Researcher: The target is Protein quiver, from Chromadorea, possibly a single domain of it.

Target sequence: MFPTVASTAPYSVVFLTFLLSQFYSTSDALTCYENDDDGKIYEVTNSSWNYCVLIPATSVRPNSGRVFGVGPSADWTEAYDHTFALSDKVYKILTVCVLEKYDFGVLAPKFSGLSSSAEFMFRCVCNYDRCNSATSFSDYLTALKDDNSL

Starting minibinder sequence: DLRDLLRRIYRALPGRSDGPVLVGLRVVDEDGVSRQIFVLLPPPDPDPDVDLDDPDDLPFEIVERDVQ

Predicted structure:
């Protein structure tokens, strides 16, 4: 990404570079936590992401929590754009968590005899840097509270 | 006000789930001091007579959870 900034005119370079840096570094990139297949959690910054996501661990499976970043390429994220745009100077929306009902028989028909019953799963969405820092629901809410202390 | 914002959030979530929605909000007062609230919006009432354009007529129970 650095070469794009360097292509501007000479006497405007400092001004345009400064403006582009402020725009580029502060408004377009999102840092989310992601965990890998081994459960290790990393900070990842991606300019294509609009949201950080948490699918919380359960008490039965405490290592099942999933954290990741998403952008417009995920089909479901557009539904949240209008919601988060409702934030204003008095009320800022930090997170939206929706209880989702899955029917594994529909999603995985070849396993329908084994997984035909519906299950419920939370999904939490947030839109600022590092907002999905925990894999349990209670720790996630606590982290959101701490971010506001400043 | 908060009820109007929660109604607008409810209307903005297309394809709502059958379950509740939890919303975390940062609230900033006149002095610039902020605090967090968490609000649980109950599942939609199947009664079609509710006027969703009237904030006072919403079937939702707004539940504040003080997390400090």
């Amino acid at each position: 990404m650095f070469p794009t900034v360097a292509s501007t005119a000479p006497y405007s370079v400092v001004f345009l570079t400064f403006l582009l840096s402020q725009f580029y570094s502060t408004s377009d990139a999102l840092t989310c936590y992601e965990n890998d297949d081994d459960g290790k959690i990393y900070e990842v910054t991606n300019s294509s992401w609009n949201y950080c996501v948490l699918i919380p661990a359960t008490s039965v499976r405490p290592n099942s929590g999933r954290v990741f970043g998403v952008g417009p390429s995920a089909d479901w994220t557009e539904a949240y754009d209008h919601t988060f745009a409702l934030s204003d100077k008095v009320y800022k929306i930090l997170t939206v968590c929706v209880l989702e009902k899955y029917d594994f028989g529909v999603l995985a028909p070849k396993f329908s005899g084994l997984s035909s019953s519906a299950e419920f799963m939370f999904r939490c969405v947030c839109n600022y840097d590092r907002c999905n820092s925990a894999t349990s629901f209670s720790d996630y809410l606590t982290a959101l509270k701490d971010d506001n202390s400043l | 006000d908060l009820r109007d914002l929660l109604r607008r959030i409810y209307r903005a979530l297309p394809g709502r789930s059958d379950g509740p929605v939890l919303v975390g909000l940062r609230v900033v007062d006149e002095d610039g001091v902020s605090r967090q609230i968490f609000v649980l919006l109950p599942p939609p009432d199947p009664d079609p007579d509710v006027d969703l354009d009237d904030p006072d007529d919403l079937p939702f129970e707004i539940v504040e959870r003080d997390v400090q």

Modeller: All structures and binding effects here come from computation rather than measurement.

Researcher: What do the binder mutations Leu5Tyr, in the helix, and Pro20Ile, in the first strand, do?

Modeller: Predicted affinity is about the same, so the starting design remains the incumbent, our best so far. Tyr5 keeps leucine's contacts with target Leu86 and Tyr91 and adds a hydrogen bond to the Leu86 backbone. Ile20 retains the backbone bond to target Leu99 but loses the packing there, and binder Leu22 leaves target Phe137.

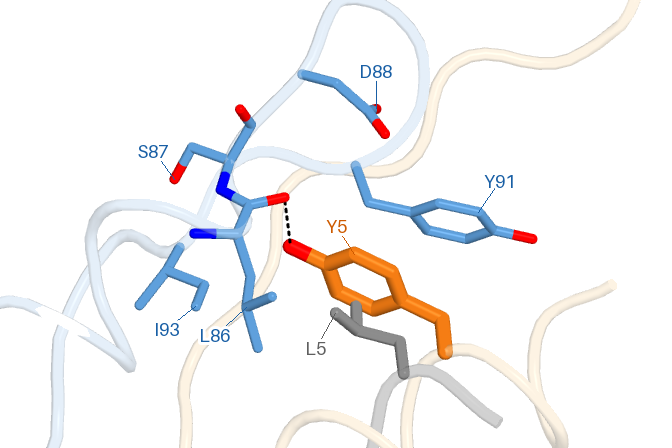
Leu5Tyr beside target Leu86 and Tyr91, with the old side chain gray, the new one orange and target residues blue. In every panel, a dashed line is a polar contact in that particular model; the description keeps to bonds found in a majority of the models.

Researcher: What about Leu25Trp and Val27Trp in the first strand?

Modeller: The predicted effect is strongly negative. These positions still touch target Ile93 and Tyr91, respectively, but binder Leu2 loses target Tyr91 and binder Leu5 loses target Leu86. The bulky rings may crowd the helix away.

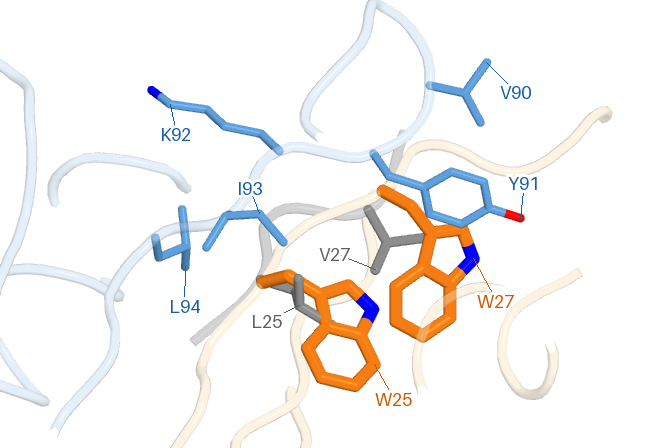
Leu25Trp and Val27Trp near target Tyr91 and Ile93.

Researcher: And Arg8Ser in the helix, with Phe38Gln in the second strand?

Modeller: Predicted affinity is much lower. Arg8 originally rests against target Leu86, and Phe38 against target Leu141. Smaller polar side chains plausibly cover those leucines poorly, but the binder cannot be placed reliably, so its new contacts are unknown.

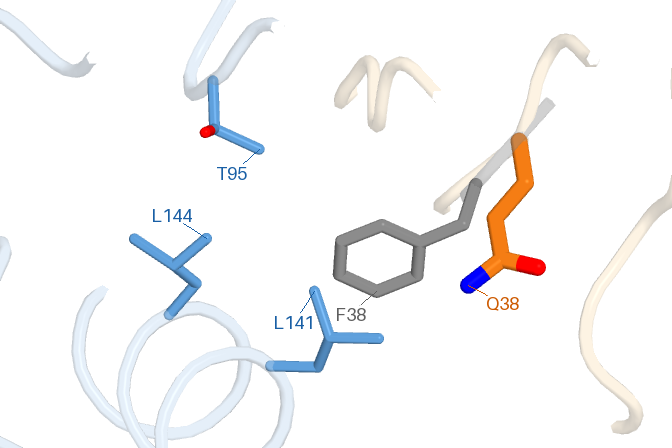
Phe38Gln overlaid on the incumbent's pose, near target Leu141 and Leu144.

Researcher: How does Leu2Ile, early in the helix, fare with Phe38Thr?

Modeller: It has a large negative predicted effect. Ile2 still meets target Tyr91, but the binder shifts and position 38 trades target Leu141 for Tyr140. Binder Leu22 loses target Phe137, and binder Gln36 loses target Lys145 and Asn148. Threonine may be too small to replace the ring.

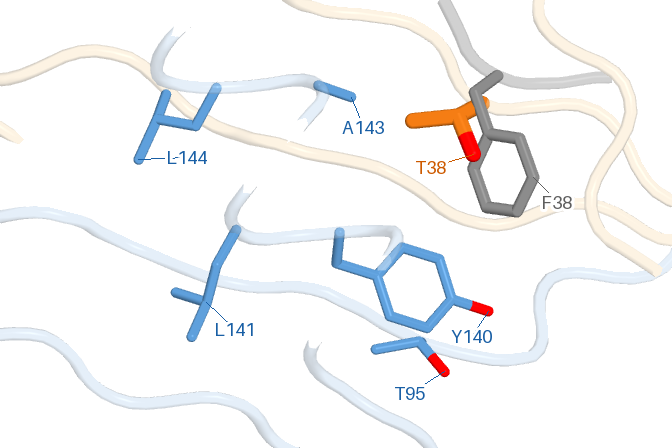
Phe38Thr with target Tyr140, Leu141 and Leu144.

Researcher: Suppose the strands carry Pro20Ile, Arg26Asp and Gln36Arg.

Modeller: Predicted affinity is far lower. Aspartate might seem a better neighbour for target Lys92 than arginine, but the binder docks differently. Position 26 pairs with target Leu94 and Thr95 instead of Lys92, and Ile20 loses the backbone bond to target Leu99. Position 36 leaves target Lys145 and Asn148 for a salt bridge with Asp139.

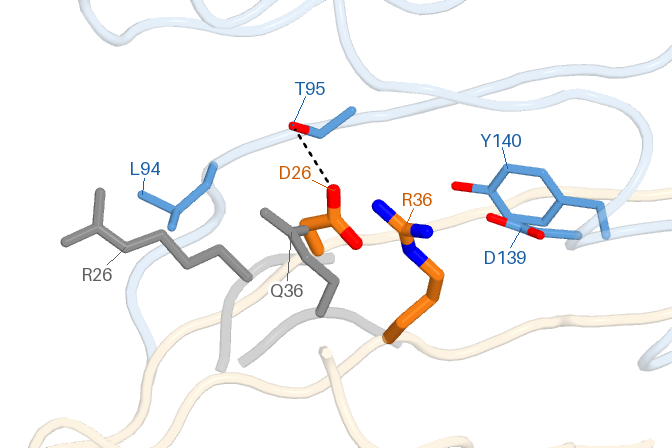
Arg26Asp and Gln36Arg near target Thr95 and Asp139, with the old binder overlaid on the new pose.

Researcher: What happens with Leu2Val and Arg8Tyr in the helix?

Modeller: The predicted effect is sharply negative, and no dependable pose emerges. The original residues touch target Tyr91 and Leu86, respectively. Valine is shorter and less suited to helices, and tyrosine is less flexible than arginine, so either could contribute.

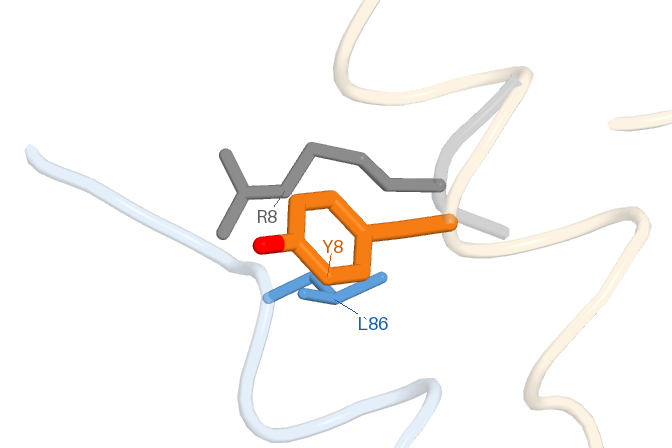
Arg8Tyr overlaid on the incumbent's pose, beside target Leu86.

Researcher: And Leu22Ala, Gly24Ser and Phe38Gln across the strands?

Modeller: Predicted affinity is lower. Ser24 keeps the backbone bonds to target Leu94 and Thr95, but positions 22 and 38 leave target Phe137 and Leu141 for Tyr140. The shifted binder also loses its backbone bond to target Leu99. Removing two large hydrophobic side chains probably loosens its seating.

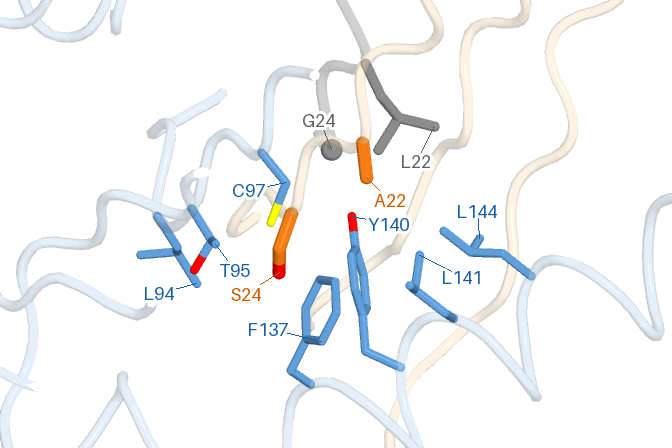
Leu22Ala and Gly24Ser with target Thr95, Cys97, Phe137 and Tyr140.

Researcher: What if Arg8Tyr comes with Ala12Glu, a helical turn away?

Modeller: That design has much lower predicted affinity. In the incumbent, Arg8 touches target Leu86 and Ala12 sits against target His82, where glutamate may not fit. Without a trustworthy pose, that remains a guess.

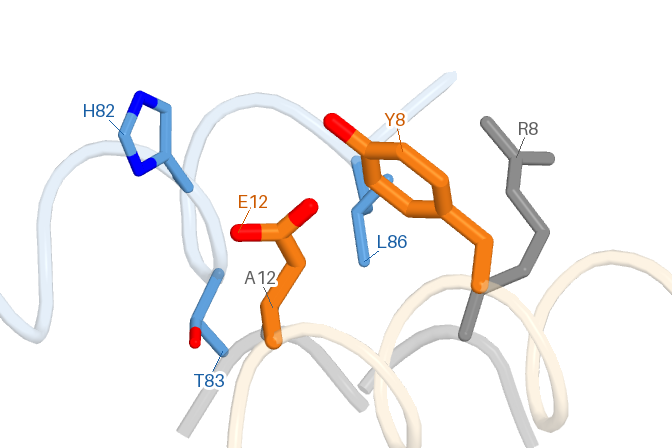
Ala12Glu and Arg8Tyr overlaid on the incumbent's pose, near target His82 and Leu86.

Researcher: How about Leu22Phe and Gln36Tyr, one in each strand?

Modeller: The predicted effect is roughly neutral. Phe22 keeps target Cys97 and Phe137 and also reaches Thr95 and Leu141. Tyr36 stays on target Lys145, gains Leu94 and hydrogen-bonds to Ser149. There seems to be room for rings, though the extra contacts bring no clear gain.

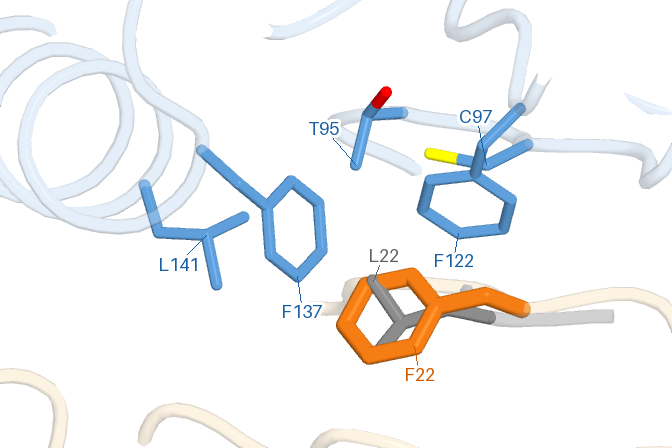
Leu22Phe among target Cys97, Phe137 and Leu141.

Researcher: What comes of Leu13Tyr, in the loop after the helix, with Val21Glu in the first strand?

Modeller: Predicted affinity is far lower, and the binder's placement is uncertain. Leu13 originally meets target Tyr80, while Val21 only grazes target Val96, Cys97 and Val98. A hydroxyl or a charge may be costly to bury on this largely nonpolar surface.

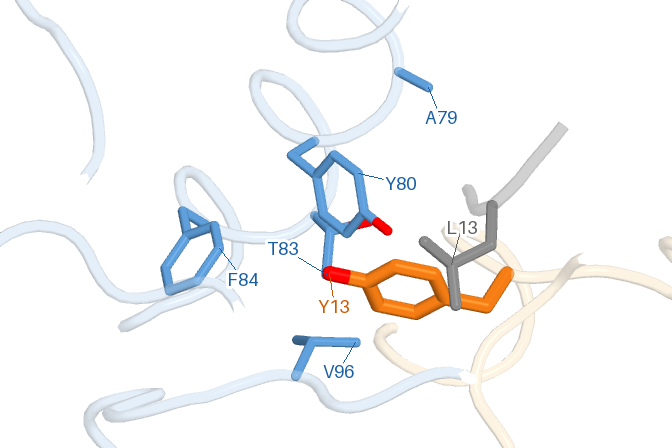
Leu13Tyr overlaid on the incumbent's pose, near target Tyr80 and Val96.

Researcher: And the strand mutations Val23Asn, Val27Phe and Gln36Ser?

Modeller: Their predicted effect is strongly negative. In the incumbent, Val23 brushes target Ile93 and Thr95, Val27 touches target Tyr91, and Gln36 lies against target Lys145 and Asn148. No reliable pose shows which mutation matters.

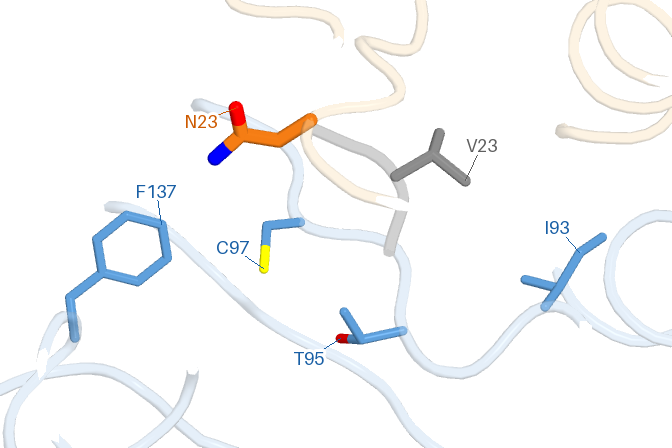
Val23Asn overlaid on the incumbent's pose, near target Ile93 and Thr95.

Researcher: What do Leu22Ala and Val28Leu do in the first strand?

Modeller: They make predicted affinity much lower. The strand slips by two residues: position 22 pairs with target Leu99 instead of Cys97, and position 28 with target Lys92 instead of Val90. Backbone bonds can form in either alignment, so a large side chain at 22 may help select the original one.

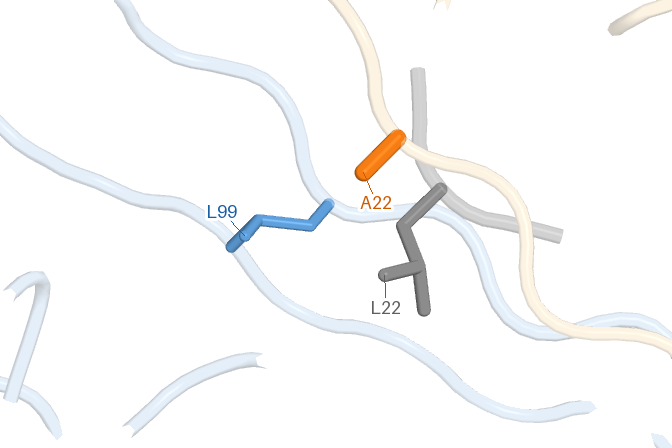
Leu22Ala beside target Leu99, with the old binder overlaid on the new pose.

Researcher: Consider Gly19Lys in the loop, with Leu22Ile and Leu25Tyr in the strand.

Modeller: The predicted effect is negative. Where glycine made little contact, Lys19 forms a salt bridge with target Glu100. Ile22 keeps target Phe137 but trades packing on Cys97 for Phe122, and Tyr25 leaves target Ile93 for Tyr91. The altered packing, or the loss of glycine's flexibility, may outweigh the charge pair.

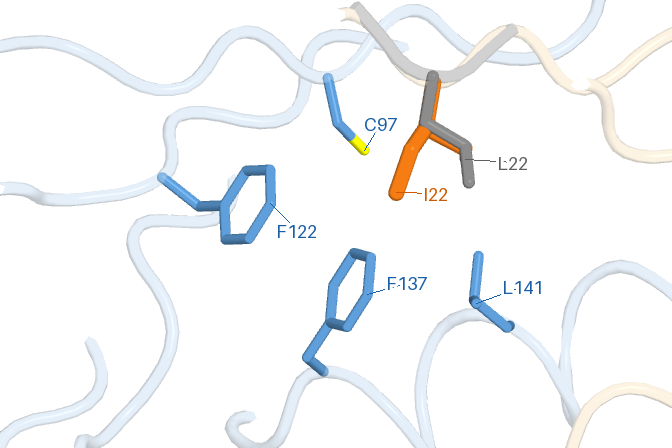
Leu22Ile with target Cys97, Phe122 and Phe137.

Researcher: What about Leu5Asp in the helix and Val67Pro near the binder's end?

Modeller: Predicted affinity is essentially unchanged. Asp5 still touches target Leu86 and Tyr91, and a new hydrogen bond to that tyrosine perhaps offsets the lost hydrophobicity. Pro67 gives up only a glancing contact with target Lys145.

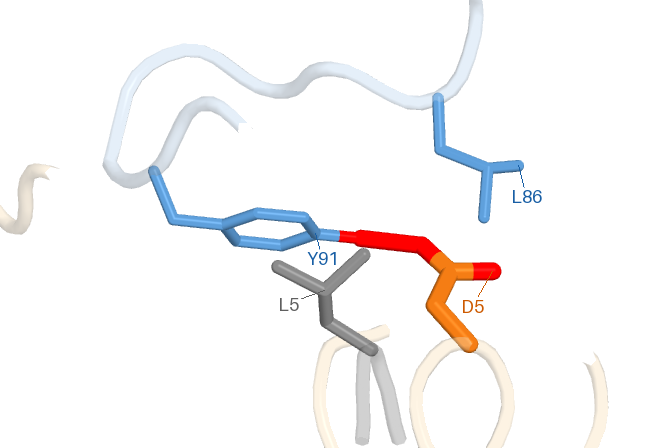
Leu5Asp beside target Leu86 and Tyr91.

Researcher: And Pro20Ile, Val28Asp and Asp29Glu, at the ends of the first strand?

Modeller: Together they have a large negative predicted effect. Asp28 loses the backbone bond to target Val90, and the bond to target Leu99 passes from binder position 20 to Gly19. Position 29 has no lasting contact either way. Aspartate is a poor strand former and may fray the pairing.

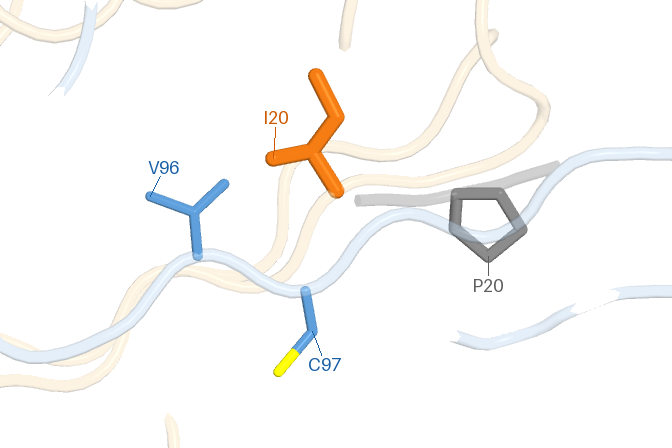
Pro20Ile near target Val96 and Cys97, with the old binder overlaid on the new pose.

Researcher: How does Asp1Met, at the binder's tip, fare with Leu5Phe and Pro20Ile?

Modeller: Predicted affinity is higher, and this design becomes the incumbent. Phe5 keeps target Leu86 and Tyr91 and adds Ile93. Met1, like aspartate, only skims target Tyr91, and Ile20 preserves proline's contacts with target Leu99. Fuller hydrophobic packing by Phe5 is a plausible reason, though no design isolates it.

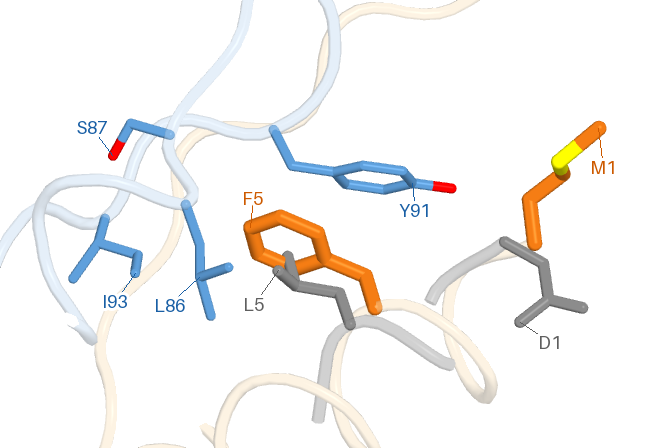
Leu5Phe and Asp1Met with target Leu86, Tyr91 and Ile93.

Researcher: On that background, what do Leu22Phe, Val23Leu and Arg26Asp do in the first strand?

Modeller: The predicted effect is negative. The strand slides, pairing Phe22 with target Leu99 instead of Cys97, and Asp26 with target Leu94 and Thr95 instead of Lys92. Position 23 still makes little contact. Both designs with Asp26 slip this way, suggesting that arginine's long side chain helps hold the alignment despite the nearby positive charge.

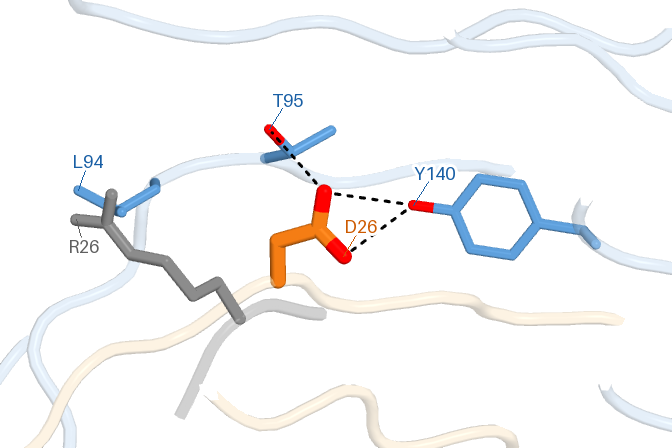
Arg26Asp near target Leu94 and Thr95, with the old binder overlaid on the new pose.

Researcher: And Leu22Phe with Gln36Arg?

Modeller: Predicted affinity stays about level, and the incumbent stands. Phe22 adds target Leu141 to leucine's contacts. Arg36 gives up packing against target Leu94 and Lys145, and bonds to the backbone of Leu144 and Asp147 instead of Asn148. Gains and losses may cancel.

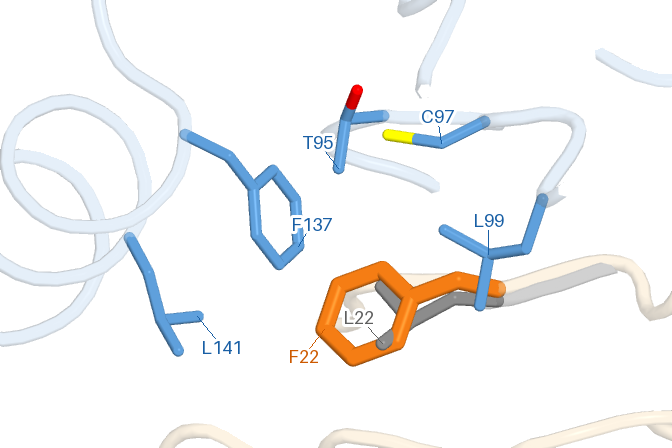
Leu22Phe with target Cys97, Phe137 and Leu141.

Researcher: What about Leu13Phe and Ser17Pro, in the loop between helix and strand?

Modeller: The predicted effect is positive, so both join the incumbent. Leu13 touches target Thr83 in the previous incumbent, whereas Phe13 spans target Tyr80, Val96 and Val98, a patch suited to a nonpolar ring. Position 17 has no persistent contact before or after, but proline may stiffen the loop, where binder Arg16 now meets target Glu100. Either mutation could be responsible.

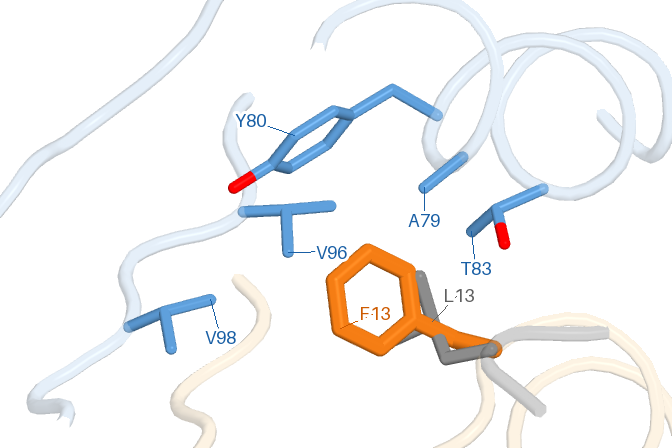
Leu13Phe with target Tyr80, Thr83, Val96 and Val98.

Researcher: Which design is best overall?

Modeller: The one carrying Asp1Met, Leu5Phe, Leu13Phe, Ser17Pro and Pro20Ile. Its predicted affinity is much higher than the starting design's, and its interface is modelled with confidence.

Final sequence: MLRDFLRRIYRAFPGRPDGIVLVGLRVVDEDGVSRQIFVLLPPPDPDPDVDLDDPDDLPFEIVERDVQ

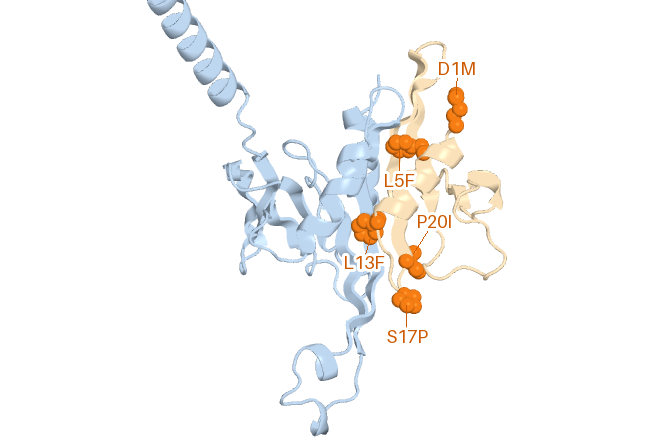
The final complex, with the target pale blue, the binder pale orange and side chains that differ from the start as orange spheres.

Researcher: So what does this target want from a binder?

Modeller: The predictions favor a strand whose positions 20, 22, 24, 26 and 28 pair with the target backbone from Leu99 to Val90, with hydrophobic packing on both sides. On one side, binder Phe5 and Phe13, supported by Leu2, Ile9, Leu25 and Val27, cover target Tyr80, Leu86, Tyr91, Ile93, Val96 and Val98. On the other, leucine or phenylalanine at binder position 22 and phenylalanine at 38 cover target Phe137 and Leu141. The predictions also favor keeping binder Arg8, Ala12 and Arg26, while positions 5 and 36 tolerate some variety.

They disfavor small or polar replacements at binder positions 22 and 38, bulky rings at 25 and 27, tyrosine at 8, and acidic residues at 21, 26 or 28, although all of these appear only alongside other mutations. An added salt bridge or hydrogen bond does not by itself mean higher predicted affinity, especially when the strand slips or its packing is disturbed.